# Nanobody mutations against a Loktanella DUF3572 domain-containing protein

The target was a DUF3572 domain-containing protein from unclassified Loktanella.

Target sequence: MTPEYAEIIALQALAHVVADQDLSAAFMGPNGLSAGDMRAGATDPAFLAALLEFLCQRDDWVMAFCDAHGHAYEVPMQARYSLPGNEEVSWT

Starting nanobody, numbered sequentially along the chain: EVQLQASGGGLVQAGGSLRLSCAASRSKINILSMGWYRQAPGKQRELVASIYGEDGIKYPDSVKGRFAISRDNAENTVYLQMNSLKPEDTAVYYCNTIDRDLRDFWGQGTQVTVSS

Predicted starting complex, target first:
Amino acid sequence: MTPEYAEIIALQALAHVVADQDLSAAFMGPNGLSAGDMRAGATDPAFLAALLEFLCQRDDWVMAFCDAHGHAYEVPMQARYSLPGNEEVSWT
Amino acid sequence: EVQLQASGGGLVQAGGSLRLSCAASRSKINILSMGWYRQAPGKQRELVASIYGEDGIKYPDSVKGRFAISRDNAENTVYLQMNSLKPEDTAVYYCNTIDRDLRDFWGQGTQVTVSS
């Protein structure tokens, strides 16, 4: 898929996680994230990739997201690896 | 709270055209993305067009070349021009918006029926 489509999928996934108290706690708590961090991450491909990788940890999370948004179940992982910057061009 | 009003649906013959519109009820909204989805009876909801930011327009192959999404920033309105309509395009069409606070809003939907 194109990087642009992958960003749309990732944004939908981010909004899905934010709307679910259990998912948001599971993602934000261990990573020390604030609501402001989630909003800033909405346009950050590295953040979106981490969010998609989190979502893909469990099949039931992936299925719920995909069913709600009309995506095939492989779409979130395909988006994860189609996002800009996935090729590790820079190191920090 | 943002309320979405989707309109422009109706009955049309195959090969015809329709233009859907989706307007946000609030005049000052911080929209990050807008999109159109459709759901036929017994099927999953599917994306048919989206705008992300200023330049991120996306279509699935099933509608590419036939549908065109556009927006009017002055009126906070998104349009879906649907050309060369086919019976398989028959569905309820929903608009969606995600604001910059990551709140996800859906419209009530507008019925599009394409007769053979």

All structures and outcomes here are computed predictions, and none was checked by experiment.

## D104->E

With D104->E in the nanobody's CDR3, predicted affinity increased greatly. Aspartate had only grazed H69 on a target helix, whereas glutamate hydrogen-bonded to it and lay against it. The extra methylene probably brought the carboxylate within reach. This variant became the parent sequence.

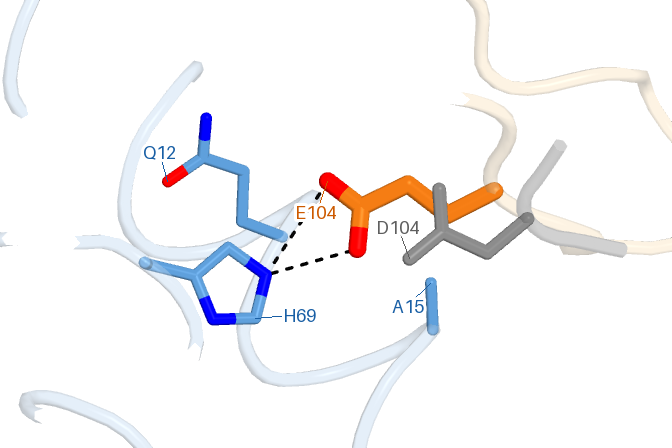
D104->E is shown near target Q12, A15 and H69, with the old side chain gray, the new one orange and target residues blue. Throughout, dashed lines are the polar contacts of just the one model drawn; the text counts only contacts that most of the models share.

## G56->N

G56->N in CDR2 was predicted to be deleterious and was discarded. Neither residue kept a stable contact with the target, but the nanobody's framework R45 lost its packing and backbone hydrogen bond with target G70. Replacing flexible glycine may have shifted the binding geometry indirectly.

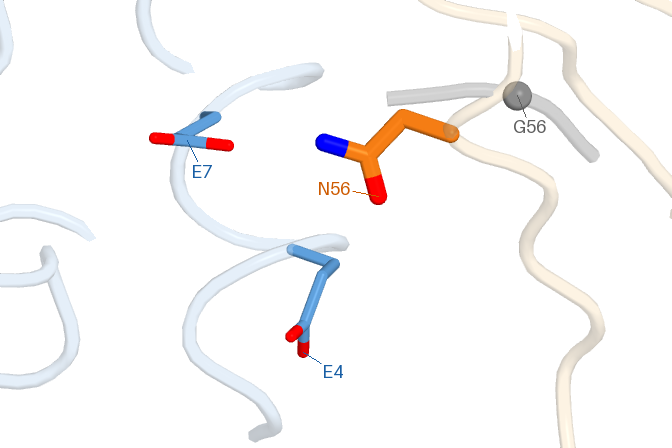
G56->N is shown with target E4 and E7.

## L32->I

The modelled interface deteriorated with L32->I in CDR1, so leucine stayed. Both isomers rested against target L11, and the contacts alone did not explain the difference. Isoleucine branches closer to the backbone and may have fitted less well.

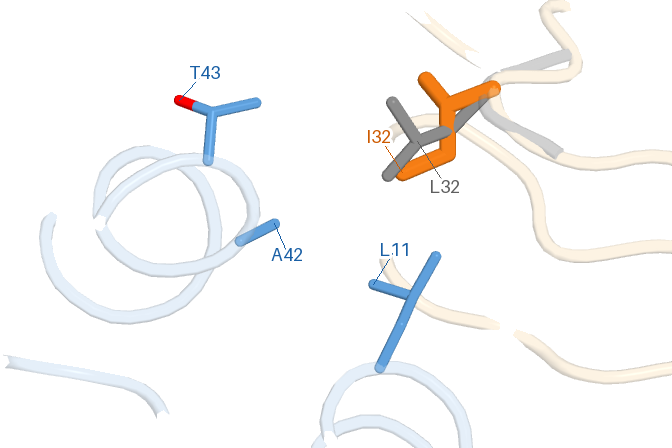
L32->I is shown with target L11, A42 and T43.

## D101->L

Predicted affinity decreased with D101->L in CDR3, which was not retained. Aspartate had brushed target R39, and leucine made fuller contact with it. That contact may have been worth less than a negative charge near the arginine.

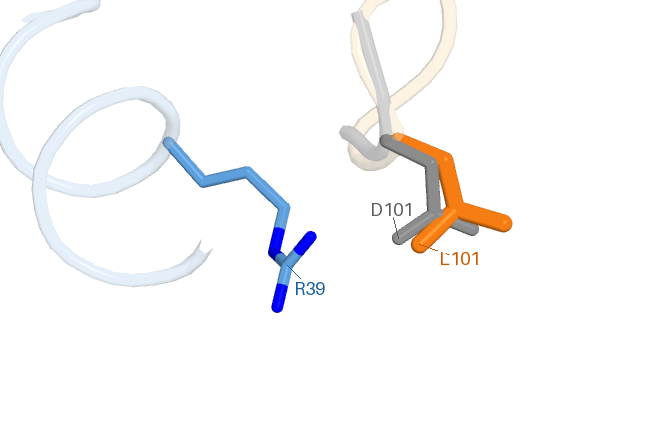
D101->L is shown beside target R39.

## E104->Q

E104->Q made the modelled interface deteriorate, and the parent sequence stood. Glutamine preserved the hydrogen bond to target H69 but no longer packed against it. Since the two side chains are nearly the same size, glutamate's charge probably mattered as well as its reach.

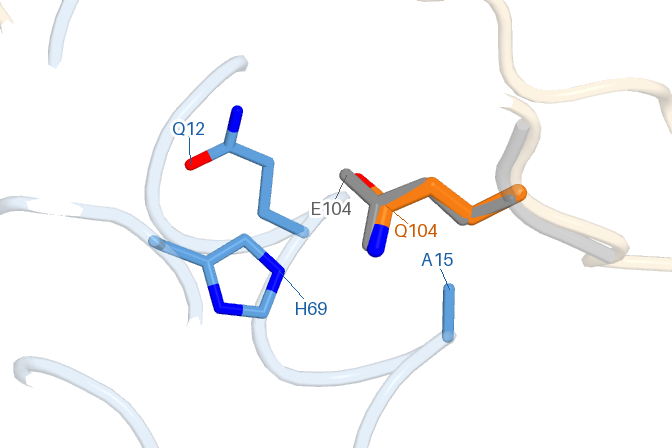
E104->Q is shown with target Q12, A15 and H69.

## L32->P

L32->P was predicted to be strongly deleterious and was dropped. The variant could not be placed reliably on the target, so its contacts were unknown. Proline lacks the reach that let leucine meet target L11, and it may also have distorted CDR1.

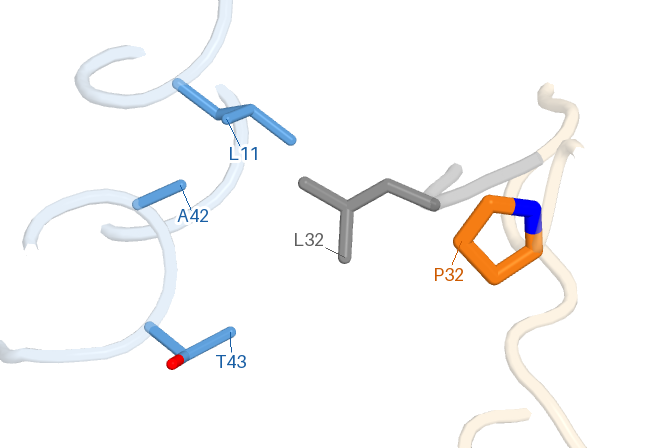
L32->P, overlaid on the parent's pose, is shown with target L11, A42 and T43.

## D55->P/L102->P/E104->V

Predicted affinity fell sharply with D55->P/L102->P/E104->V, and none of these mutations was kept. In CDR3, L102 had nestled among target L14, V18, M38 and R39, while proline reached only L14 and A15. Valine at 104 touched target H69 but could not hydrogen-bond to it.

CDR2 position 55 made no lasting contact in either form, although nearby Y52 lost its hydrogen bond to the backbone of target A42. The damage could not be assigned to one mutation.

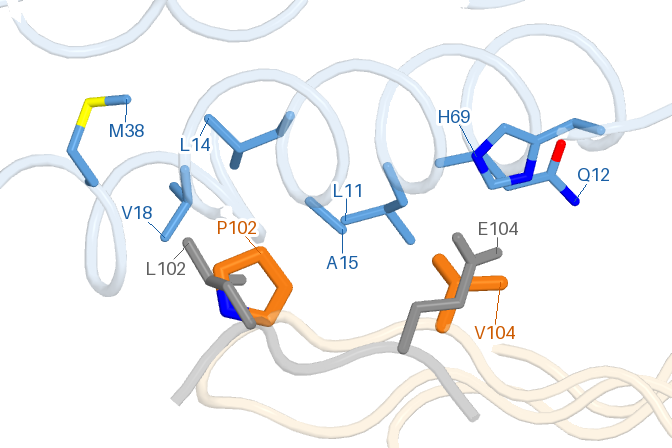
L102->P and E104->V are shown with target L11, Q12, L14, A15, V18, M38 and H69.

## E104->I

E104->I proved deleterious in the prediction and was set aside. Isoleucine lay against target Q12, A15 and H69, and the nanobody's W106 gained packing and a hydrogen bond with H69. These additions apparently did not make up for losing glutamate's own charged hydrogen bond.

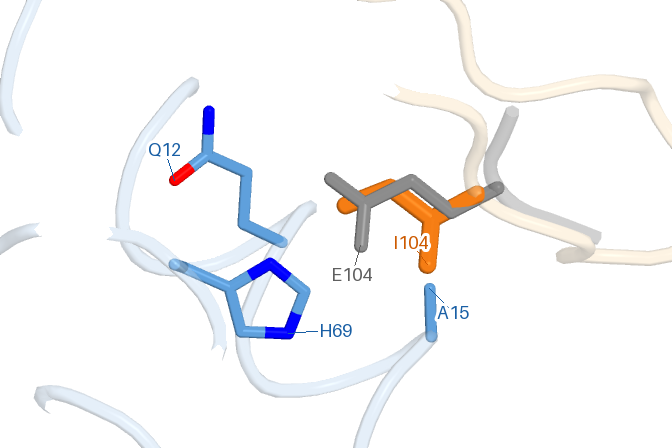
E104->I is shown with target Q12, A15 and H69.

## L32->V

The modelled interface deteriorated markedly with L32->V, leaving the parent sequence unchanged. Valine had no persistent contact with the target. One carbon shorter than leucine, it seemed unable to span the gap to target L11.

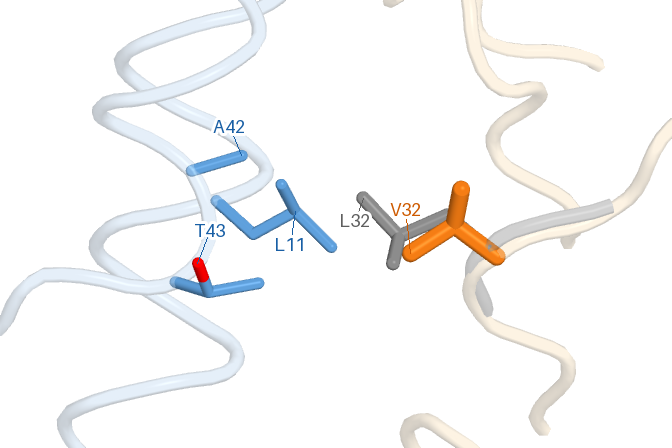
L32->V is shown with target L11, A42 and T43.

## Y52->D

Y52->D in CDR2 was predicted to be roughly neutral and was not adopted. Tyrosine had rested on target E7 and L11 and hydrogen-bonded to the backbone of A42, while aspartate held no stable contact. The ring's interactions therefore appeared dispensable, despite looking substantial.

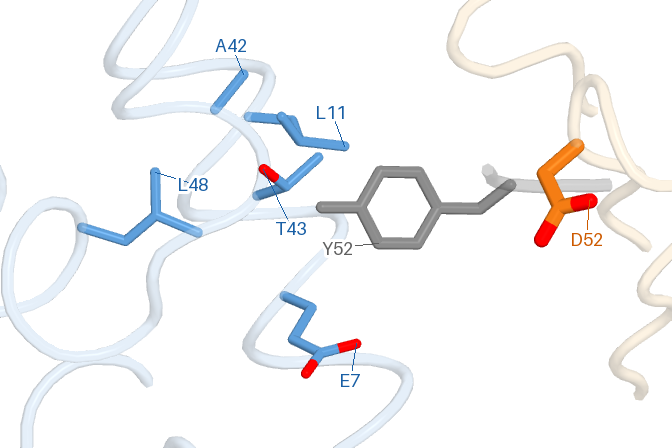
Y52->D is shown with target E7, L11, A42, T43 and L48.

## Y52->R/K58->A/L102->Y

Y52->R/K58->A/L102->Y brought a large decrease in predicted affinity and was rejected. Arginine at 52 formed a salt bridge with target E7 and kept the L11 and A42 interactions. In CDR2, alanine at 58 touched target E4 as lysine had. Tyrosine at 102 retained leucine's partners, added target A15 and A42, and hydrogen-bonded to the backbones of M38 and R39. Elsewhere, nanobody S50 met target I8, and nanobody D101 formed a salt bridge with target R39.

These richer contacts did not explain the outcome. Crowding at 102 or the loss of lysine's charge beside target E4 was possible, but neither was tested alone.

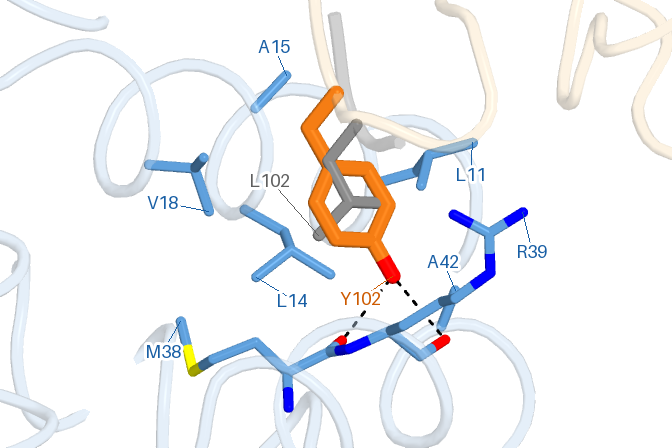
L102->Y is shown with target L11, L14, A15, V18, M38, R39 and A42.

## L32->A

Predicted affinity decreased steeply with L32->A, so leucine again remained. No dependable arrangement of the complex emerged. As with valine, a smaller side chain fared poorly, suggesting that leucine's contact with target L11 helped seat the nanobody.

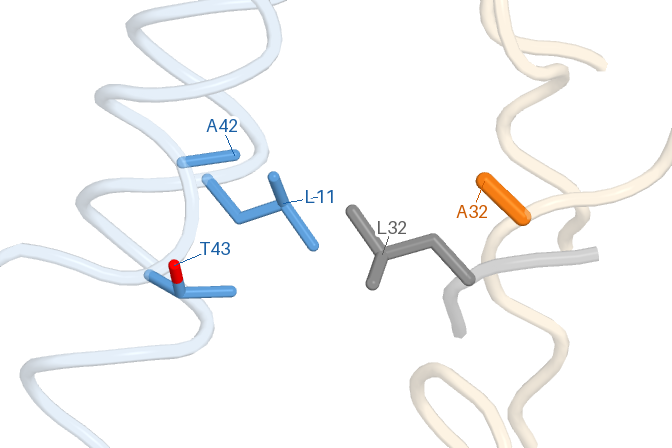
L32->A is shown with target L11, A42 and T43.

## S33->Y/Y52->F/I98->K

The combination S33->Y/Y52->F/I98->K was predicted to be highly deleterious and went no further. Its position on the target was too uncertain to assign contacts. In the parent, CDR1 residue S33 had skimmed target L11, Y52 had hydrogen-bonded to target A42, and CDR3 residue I98 had sat against target L11, Q12 and A15. Lysine on that largely nonpolar patch or a bulky ring at 33 could have been disruptive, but their effects were not separable.

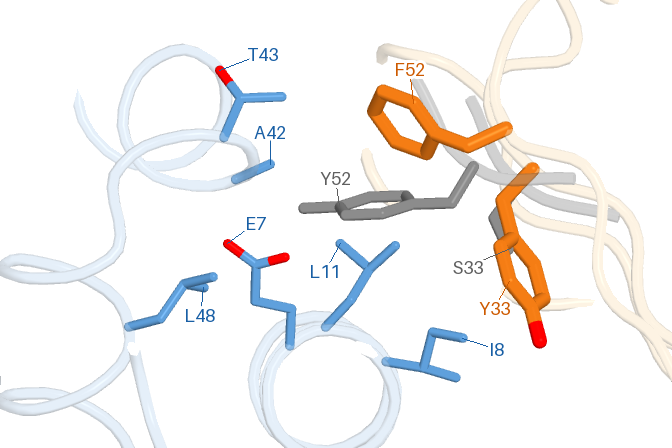
Y52->F and S33->Y, overlaid on the parent's pose, are shown with target E7, I8, L11, A42, T43 and L48.

## Y52->N/L102->V/E104->D

With Y52->N/L102->V/E104->D, the modelled interface deteriorated severely, and the parent sequence was retained. This variant also lacked a trustworthy pose. It removed the ring at 52, shortened the side chain facing target L14, V18 and M38, and restored the aspartate that had hardly reached target H69. That reversal probably contributed, given the first variant, though the other mutations may have done so too.

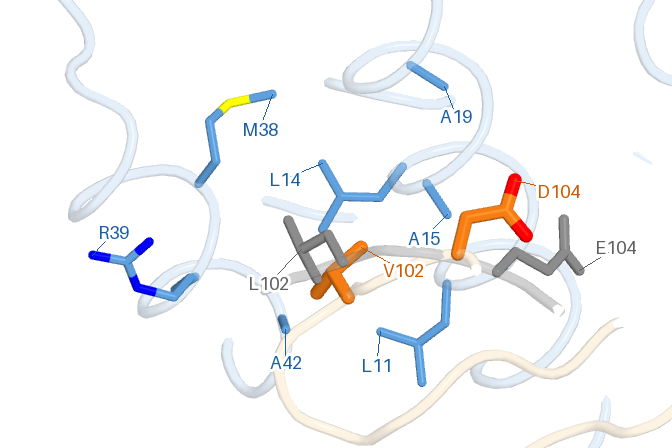
L102->V and E104->D are shown with target L11, L14, A15, A19, M38, R39 and A42.

## Y52->S

Y52->S decreased predicted affinity and was not carried forward. Serine gave up tyrosine's contacts, and nanobody R45 lost its packing and backbone hydrogen bond with target G70. Because aspartate had shed the same tyrosine contacts at little cost, the disturbance at R45 was the likelier explanation.

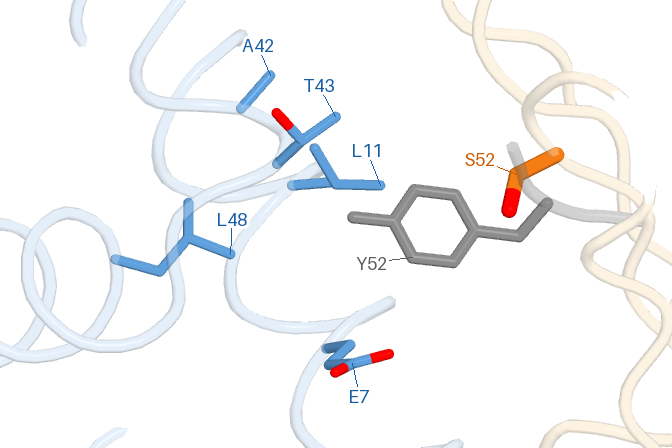
Y52->S is shown with target E7, L11, A42, T43 and L48.

## S33->L/Y52->T/G56->N

The modelled interface improved with S33->L/Y52->T/G56->N, which became the parent sequence. Where serine had only skimmed target L11, leucine at 33 settled against target I8, a nonpolar neighbor on the same helix. Threonine at 52 gave up tyrosine's contacts, and position 56 still had no stable partner.

The new hydrophobic contact was a plausible source of the gain, but no variant isolated it. G56->N had been deleterious in the prediction when made alone, so it was either outweighed or behaved differently in this setting.

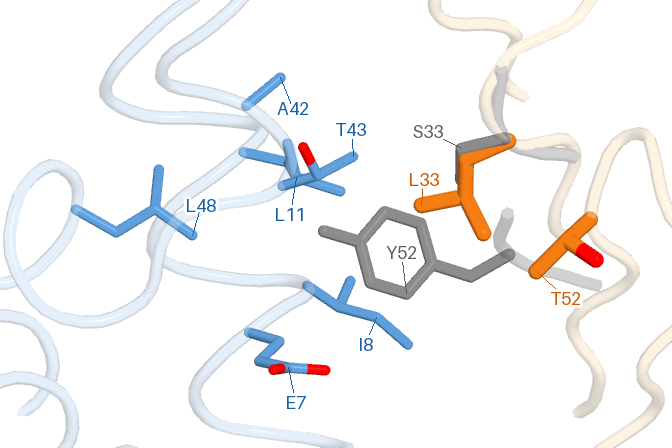
Y52->T and S33->L are shown with target E7, I8, L11, A42, T43 and L48.

## E104->L

In the new parent, E104->L was predicted to be strongly deleterious and was discarded. Leucine could not hydrogen-bond to target H69 and scarcely met it. The nanobody's framework also lost the contact of Q44 with target A72 and the backbone hydrogen bond of R45 with target G70. Glutamate may thus have helped hold the framework against the target loop following H69.

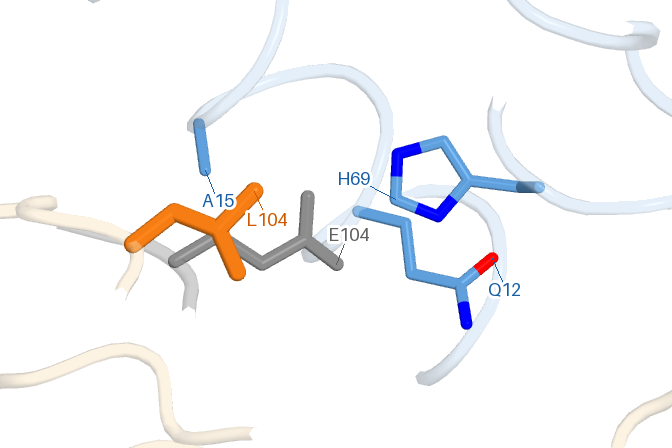
E104->L is shown with target Q12, A15 and H69.

## What the predictions favor

The best design overall carried S33->L/Y52->T/G56->N/D104->E. Its predicted affinity was far higher than that of the starting nanobody, and its interface was modelled with moderate confidence.

Final sequence: EVQLQASGGGLVQAGGSLRLSCAASRSKINILLMGWYRQAPGKQRELVASITGEDNIKYPDSVKGRFAISRDNAENTVYLQMNSLKPEDTAVYYCNTIDRDLREFWGQGTQVTVSS

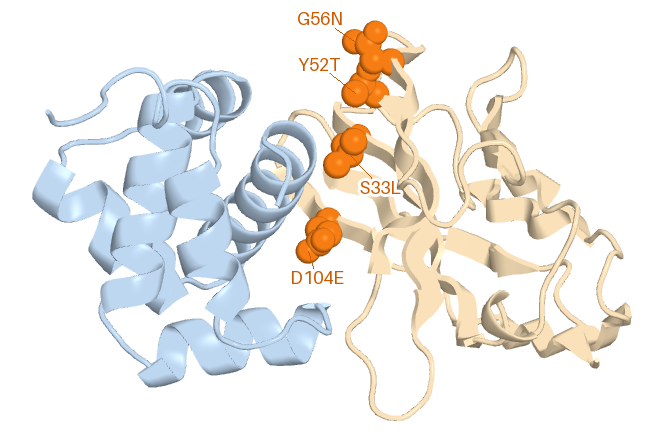
The final complex is shown with the target pale blue, the nanobody pale orange and the side chains that differ from the start as orange spheres.

The predictions favored glutamate at nanobody position 104, long enough to hydrogen-bond to target H69 and negatively charged. They also favored leucine at 32 against target L11, where even its isomer fell short. Aliphatic side chains carried much of the remaining interface: L33 on target I8, I98 on target L11, Q12 and A15, and L102 among target L14, V18, M38 and R39. These three positions were changed only in combinations, so their preferences were less certain.

Around this core, nanobody Y37 hydrogen-bonded to target Q12, while nanobody Q44, L47 and K58 met target A72, Y5 and E4, respectively. The backbone bond between nanobody R45 and target G70 appeared worth preserving, since every variant seen to lose it fared worse. Position 52 did not need an aromatic ring.

The models disfavored shorter or beta-branched residues and proline at 32, shorter or uncharged residues at 104, and leucine in place of the aspartate at 101 near target R39. Additional contacts alone were no assurance of higher predicted affinity.